Biochemist: The target is a DNA-directed DNA polymerase from Candidatus Thermokryptus mobilis, possibly just one domain of it.

Target sequence: MILTMLTRYFTMLWKLYELKKVESDPKKLANSLQISQYHIKEYLYHLSKFKEAEIKNAFKYLIEADELIKTSPVDEKVVLSQMIYKIIAGGV

Starting minibinder: NKKTKKEQIKELKKLLKSFKKDIKNIEKVIKEFEGGSISKEEADEKLFMIFISLILIRLDISKIKLGDEPEAQKVYKEYEELLKKLQ

The two are predicted to dock like this:
């Protein structure tokens, strides 16, 4: 559940990051992503805080966690906790 | 260079205060779930929002460049201690 929510969040940030290269109008961006005008402004604000590398690093940790859960006899709570820690701390 | 080191340290302390509040809220959500007052889905939704907040605060902290300033190093150490609570 949390892994899915975070993956969707960073996927939206990445899609927005790419779309901003060719479109600057928030109304057109929201239409392209099929989200409300309120939500596009929130995502743009969040995106403004990220560097490209930080978004890519978050995906790396999300993918690593998903693979561990699917391929190993591991405690999902521990894997997810470590993933979240890495995302928050790893930008340092 | 309108922002002084004192202003940057003040901002860093404010961000630390918000980070502490978010950690406390994680603990509250876990207790509510373990105590049966909220469902797993409700807990996951609340935790997701808190994790996004923590990420944004961390990014704001990373933009403040105080180097080896002693007062700032004290705040950075507190951040590291709080980060360990996520494990």
């Amino acid at each position: 559940m949390i892994l899915t929510m975070l993956t969707r969040y960073f996927t939206m940030l990445w899609k927005l990051y790419e779309l901003k290269k060719v479109e600057s109008d928030p109304k057109k961006l929201a239409n392209s992503l099929q989200i409300s005008q309120y939500h596009i402004k929130e995502y743009l604000y969040h995106l403004s805080k990220f560097k490209e590398a930080e978004i890519k690093n978050a995906f790396k940790y999300l993918i690593e966690a998903d693979e561990l859960i699917k391929t190993s006899p591991v405690d999902e709570k521990v894997v997810l906790s470590q993933m979240i820690y890495k995302i928050i701390a790893g930008g340092v | 260079n309108k922002k002084t080191k004192k202003e940057q340290i003040k901002e860093l302390k404010k961000l630390l205060k918000s980070f502490k509040k978010d950690i406390k809220n994680i603990e509250k959500v876990i207790k509510e779930f373990e105590g049966g007052s909220i469902s797993k889905e409700e807990a996951d939704e609340k935790l997701f929002m808190i994790f996004i907040s923590l990420i944004l605060i961390r990014l704001d902290i990373s933009k403040i460049k105080l180097g080896d300033e002693p007062e700032a190093q004290k705040v950075y150490k507190e951040y590291e201690e709080l980060l360990k609570k996520l494990q």

Structural biologist: All the structures and binding outcomes here are computational predictions, and none has been measured.

Biochemist: What happens with D44E and F48Y in the binder?

Structural biologist: The design is predicted to bind much more weakly. In the parent sequence, Asp44 lies against the target's Met1 and Ile2, and Phe48 against its Met5, Leu6 and Tyr9. Both mutations are conservative, yet no reliable complex emerges, so neither can be singled out.

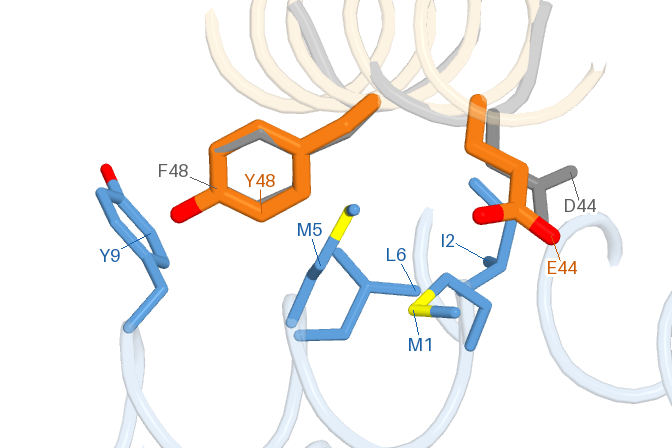
F48Y and D44E overlaid on the parent pose near target Met1, Ile2, Met5, Leu6 and Tyr9, with old side chains gray, new ones orange and target residues blue. Throughout, dashed lines are the polar contacts of just the one model drawn; the text goes by what most predictions agree on, which may be fewer bonds.

Biochemist: What about D22G with I52P?

Structural biologist: Predicted binding is far weaker, with no dependable pose. Binder Asp22 has no consistent target contact, but Ile52 meets the target's Tyr9 from helix 2, the main binding helix. Proline probably disrupts that helix, and glycine may loosen helix 1.

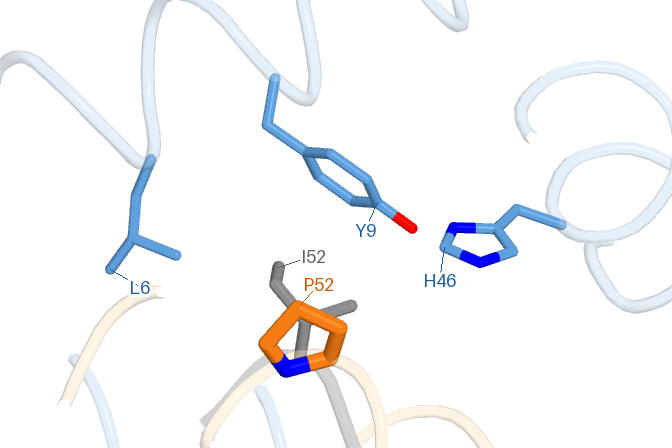
I52P overlaid on the parent pose beside target Leu6, Tyr9 and His46.

Biochemist: And D44Y with F51I?

Structural biologist: This pair is predicted to bind more weakly. Tyr44 keeps the target's Met1 and Ile2 and adds Met5. However, Phe51 spans target Ile2 and Ile84, whereas Ile51 reaches only Ile84. Losing that aromatic bridge may outweigh the added contact.

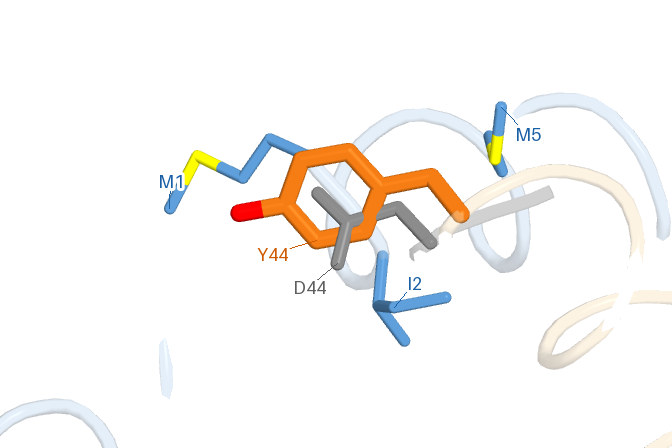
D44Y beside target Met1, Ile2 and Met5.

Biochemist: How do F48M and D60W fare?

Structural biologist: They are predicted to weaken binding greatly, and the placement becomes uncertain. Methionine replaces the ring lying on the target's Met5, Leu6 and Tyr9, while tryptophan cannot form Asp60's salt bridge to target Lys49. Either loss could matter.

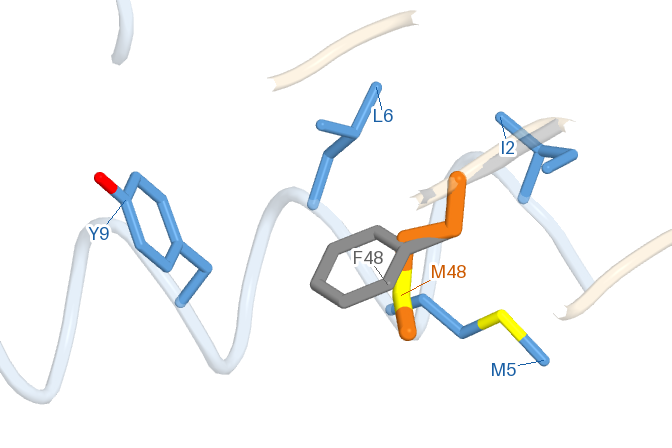
F48M overlaid on the parent pose near target Ile2, Met5, Leu6 and Tyr9.

Biochemist: Suppose we take E45L and L56V.

Structural biologist: Expect much weaker binding, with no trustworthy pose. Binder Glu45 only grazes target Met5, while Leu56 rests on the target's His46 and Lys49. Valine is shorter and less suited to helices, so it may fill that site poorly.

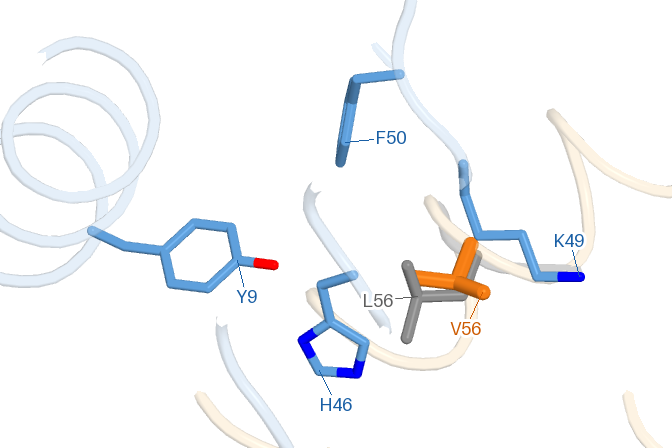
L56V near target Tyr9, His46, Lys49 and Phe50.

Biochemist: What do F19I and K63E do?

Structural biologist: The binder is predicted to bind far more weakly. Ile19 loses Phe19's contact with target Ile88. Lys63 donates a hydrogen bond to the backbone of target Lys49, which glutamate cannot do, and Glu63 hardly reaches that residue. New contacts from binder Leu47 to target Ile2 and binder Ile55 to target Ile88 apparently don't compensate.

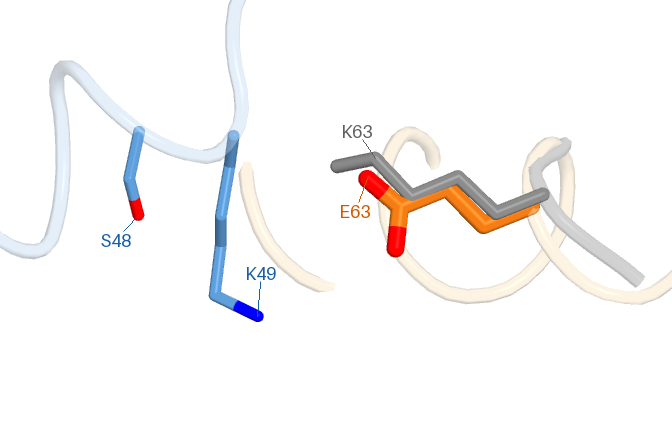
K63E beside target Ser48 and Lys49.

Biochemist: How about L83Q and L86I, in helix 3?

Structural biologist: Predicted binding falls steeply, leaving no credible complex. Leu83 covers the target's Tyr85, Ile88 and Ala89, and Leu86 also meets Ile88. Polar glutamine seems a poor match for that greasy patch, though isoleucine's different branching could contribute.

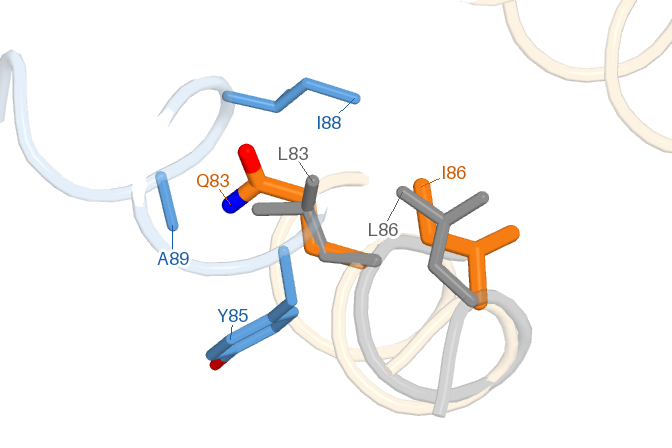
L83Q and L86I overlaid on the parent pose near target Tyr85, Ile88 and Ala89.

Biochemist: And D44P with R58H?

Structural biologist: That design is predicted to bind much more weakly, and its pose is unresolved. Proline could disturb helix 2 where Asp44 meets the target's Met1 and Ile2. Histidine also lacks the long arm that Arg58 lays against target Ile88.

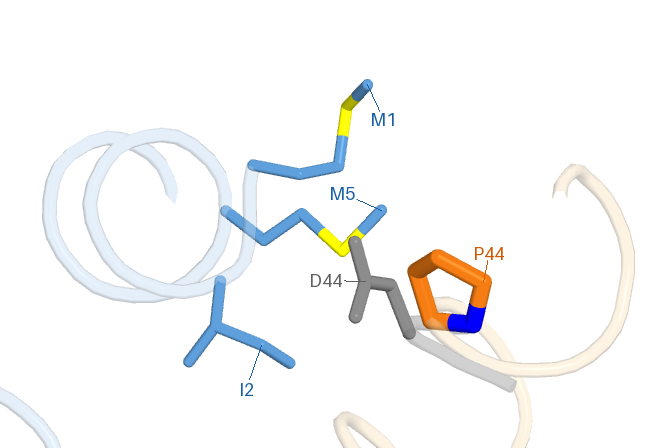
D44P overlaid on the parent pose near target Met1, Ile2 and Met5.

Biochemist: What comes of F19R and L83P?

Structural biologist: Far weaker binding is predicted, without a convincing pose. Both original side chains touch target Ile88. Arginine brings charge to that hydrophobic spot, and proline probably distorts helix 3.

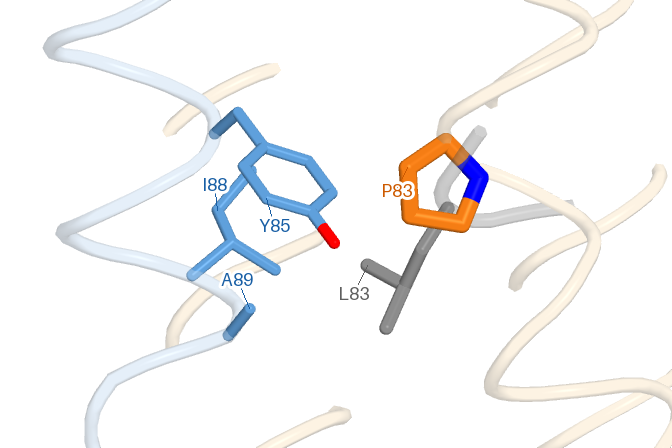
L83P overlaid on the parent pose near target Tyr85, Ile88 and Ala89.

Biochemist: What about I52V with L86F?

Structural biologist: This design is predicted to bind more tightly and becomes the parent sequence. Val52 still meets target Tyr9. Phe86 trades leucine's contact with target Ile88 for Ile84 and Tyr85, plus a backbone hydrogen bond to target Ser81. Binder Leu47 now touches target Ile2, Asp60 nestles against target Lys49, and Gln87 hydrogen-bonds to target Tyr85. The ring's broader reach is a plausible cause, but valine may share the credit.

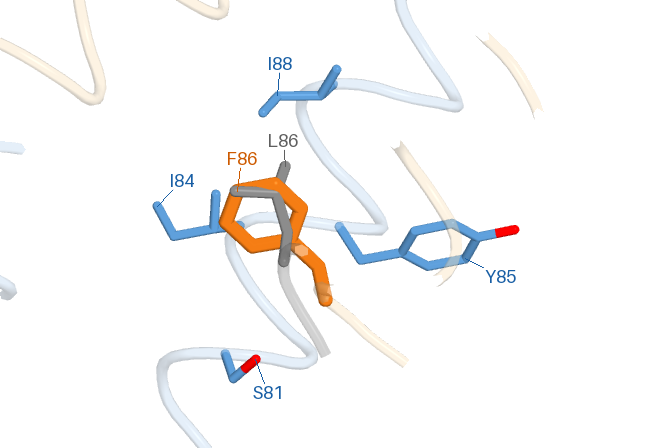
L86F beside target Ser81, Ile84, Tyr85 and Ile88.

Biochemist: On that parent, what do F48Y and G67D give?

Structural biologist: Tighter predicted binding, so both are carried forward. Tyr48 covers the target's Met5, Leu6 and Tyr9 just as phenylalanine does, and binder loop position 67 has no stable target contact either way. The contacts don't explain the gain. Since tyrosine is tolerated here, D44E becomes the likelier culprit in the first design, although the background differs.

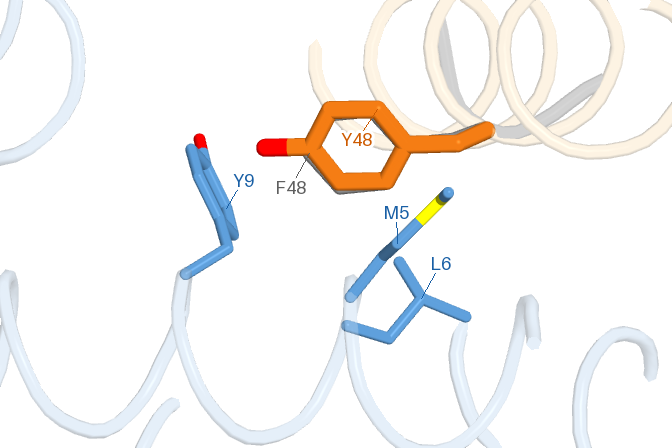
F48Y against target Met5, Leu6 and Tyr9.

Biochemist: And Y48F together with Q87L?

Structural biologist: The pair is predicted to bind much more weakly. Phe48 keeps the same target partners. Leu87 still touches target Tyr85 but cannot make glutamine's hydrogen bond. Binder Phe86 loses its links to the target's Ser81 and Tyr85, and Asp60 its packing against target Lys49, while Asp44 gains target Met5. Gln87 may anchor the binder's end, though the reversion at 48 could also count.

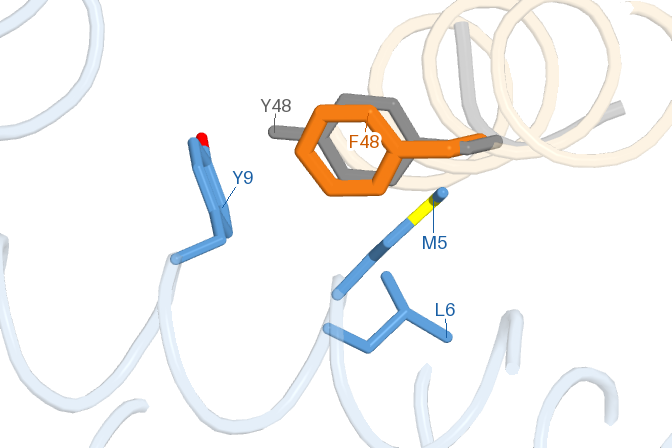
Y48F against target Met5, Leu6 and Tyr9.

Biochemist: How do I55E and L59T turn out?

Structural biologist: Binding is predicted to be far weaker, with no reliable placement. Ile55 sits against the target's Phe10, Phe50 and Ile87, and Leu59 against its Lys49, Phe50 and Val92. Burying a carboxylate there is probably costly, and threonine offers less nonpolar surface.

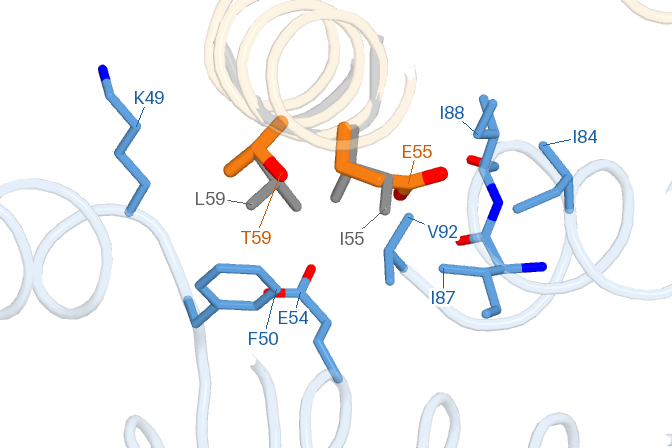
I55E and L59T overlaid on the parent pose near target Lys49, Phe50, Glu54, Ile84, Ile87, Ile88 and Val92.

Biochemist: What happens with I9L and L83Q?

Structural biologist: Predicted binding drops sharply, and the pose is uncertain. Binder Ile9 has no persistent target contact, whereas Leu83 touches the target's Ile88 and Ala89. A second large loss involving glutamine suggests that position 83 needs a hydrophobic side chain.

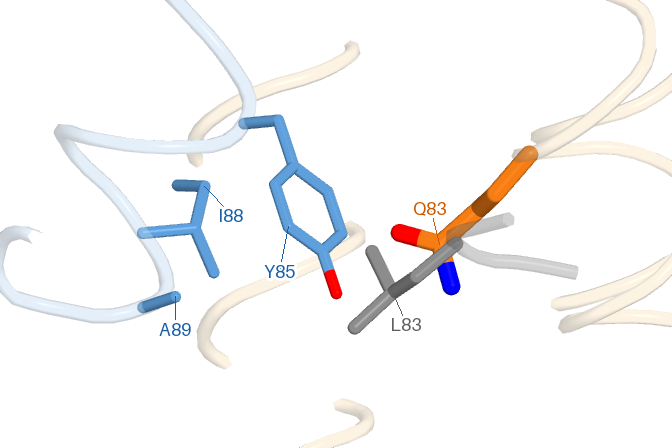
L83Q near target Tyr85, Ile88 and Ala89.

Biochemist: And F33A with Y79L?

Structural biologist: This one is predicted to bind more tightly and becomes the parent sequence. Binder position 33 has no regular target contact before or after. Leu79 gives up Tyr79's faint touch on target Ile88, and binder Arg58 loses a hydrogen bond to that residue's backbone. The contacts don't account for the improvement; perhaps the binder's own helices settle differently.

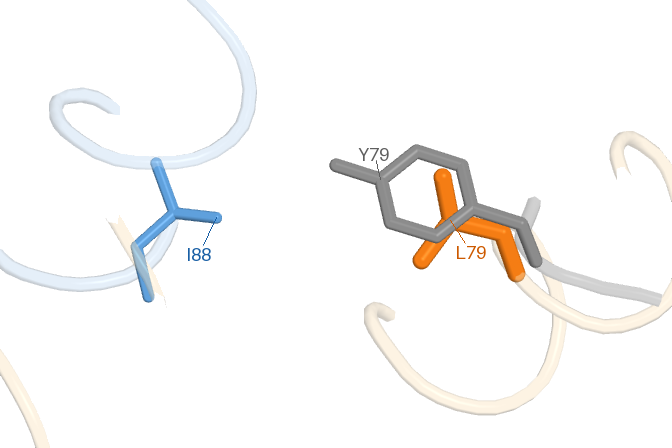
Y79L near target Ile88.

Biochemist: What about combining L83Q and Q87L?

Structural biologist: That is predicted to bind far more weakly, with no dependable complex. Leu83 lies on the target's Tyr85 and Ile88, and Gln87 hydrogen-bonds to Tyr85. The mutations put a polar group on the hydrophobic patch and remove the hydrogen-bonding one, consistent with the earlier losses involving each.

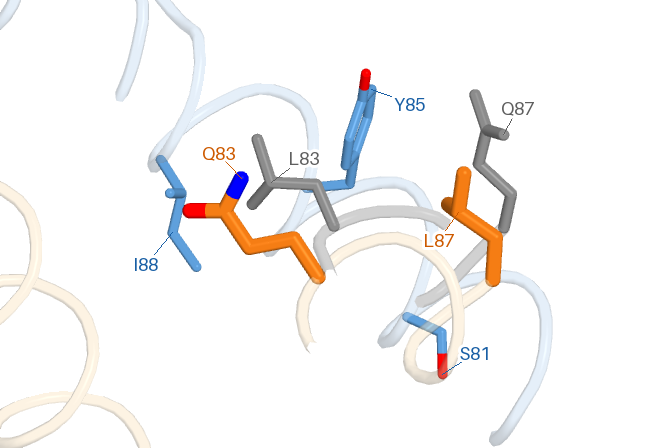
L83Q and Q87L near target Ser81, Tyr85 and Ile88.

Biochemist: Which design comes out best overall?

Structural biologist: The one carrying F33A, F48Y, I52V, G67D, Y79L and L86F. It has a confidently modelled interface and is predicted to bind much more tightly than the starting minibinder.

Final sequence: NKKTKKEQIKELKKLLKSFKKDIKNIEKVIKEAEGGSISKEEADEKLYMIFVSLILIRLDISKIKLDDEPEAQKVYKELEELLKKFQ

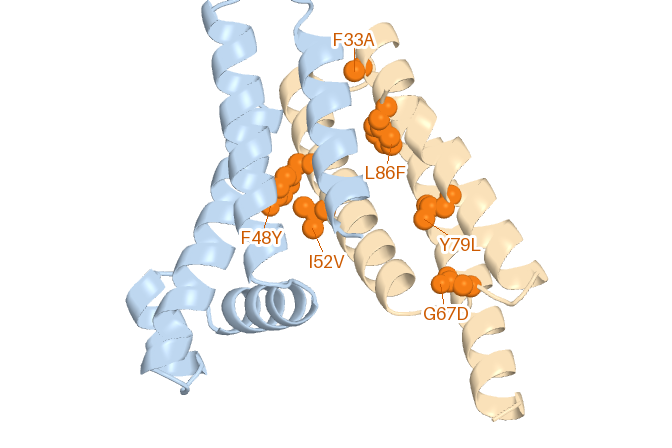
The final complex, with the target pale blue, the binder pale orange and side chains that differ from the start as orange spheres.

Biochemist: So what does this target want from a binder?

Structural biologist: The predictions favor a largely hydrophobic face on an unbroken helix 2. That means aromatic rings at binder positions 48 and 51 over the target's N-terminal helix, valine or isoleucine at 52 against target Tyr9, and aliphatic side chains at 55, 56 and 59 around the target's Phe10, His46, Lys49 and Phe50. Binder Phe19, Leu54, Arg58, Leu83 and Phe86 surround target Ile88.

They also favor keeping specific polar partners: binder Asp60 for the charge of target Lys49, Lys63 for its backbone, and Gln87 for target Tyr85. Asp44 is best retained, since every design replacing it has weaker predicted binding. Avoid helix prolines, charged or polar replacements at 19, 55, 59 and 83, and shorter side chains at 51 and 56. Because the mutations come in pairs, each single-position preference remains an inference.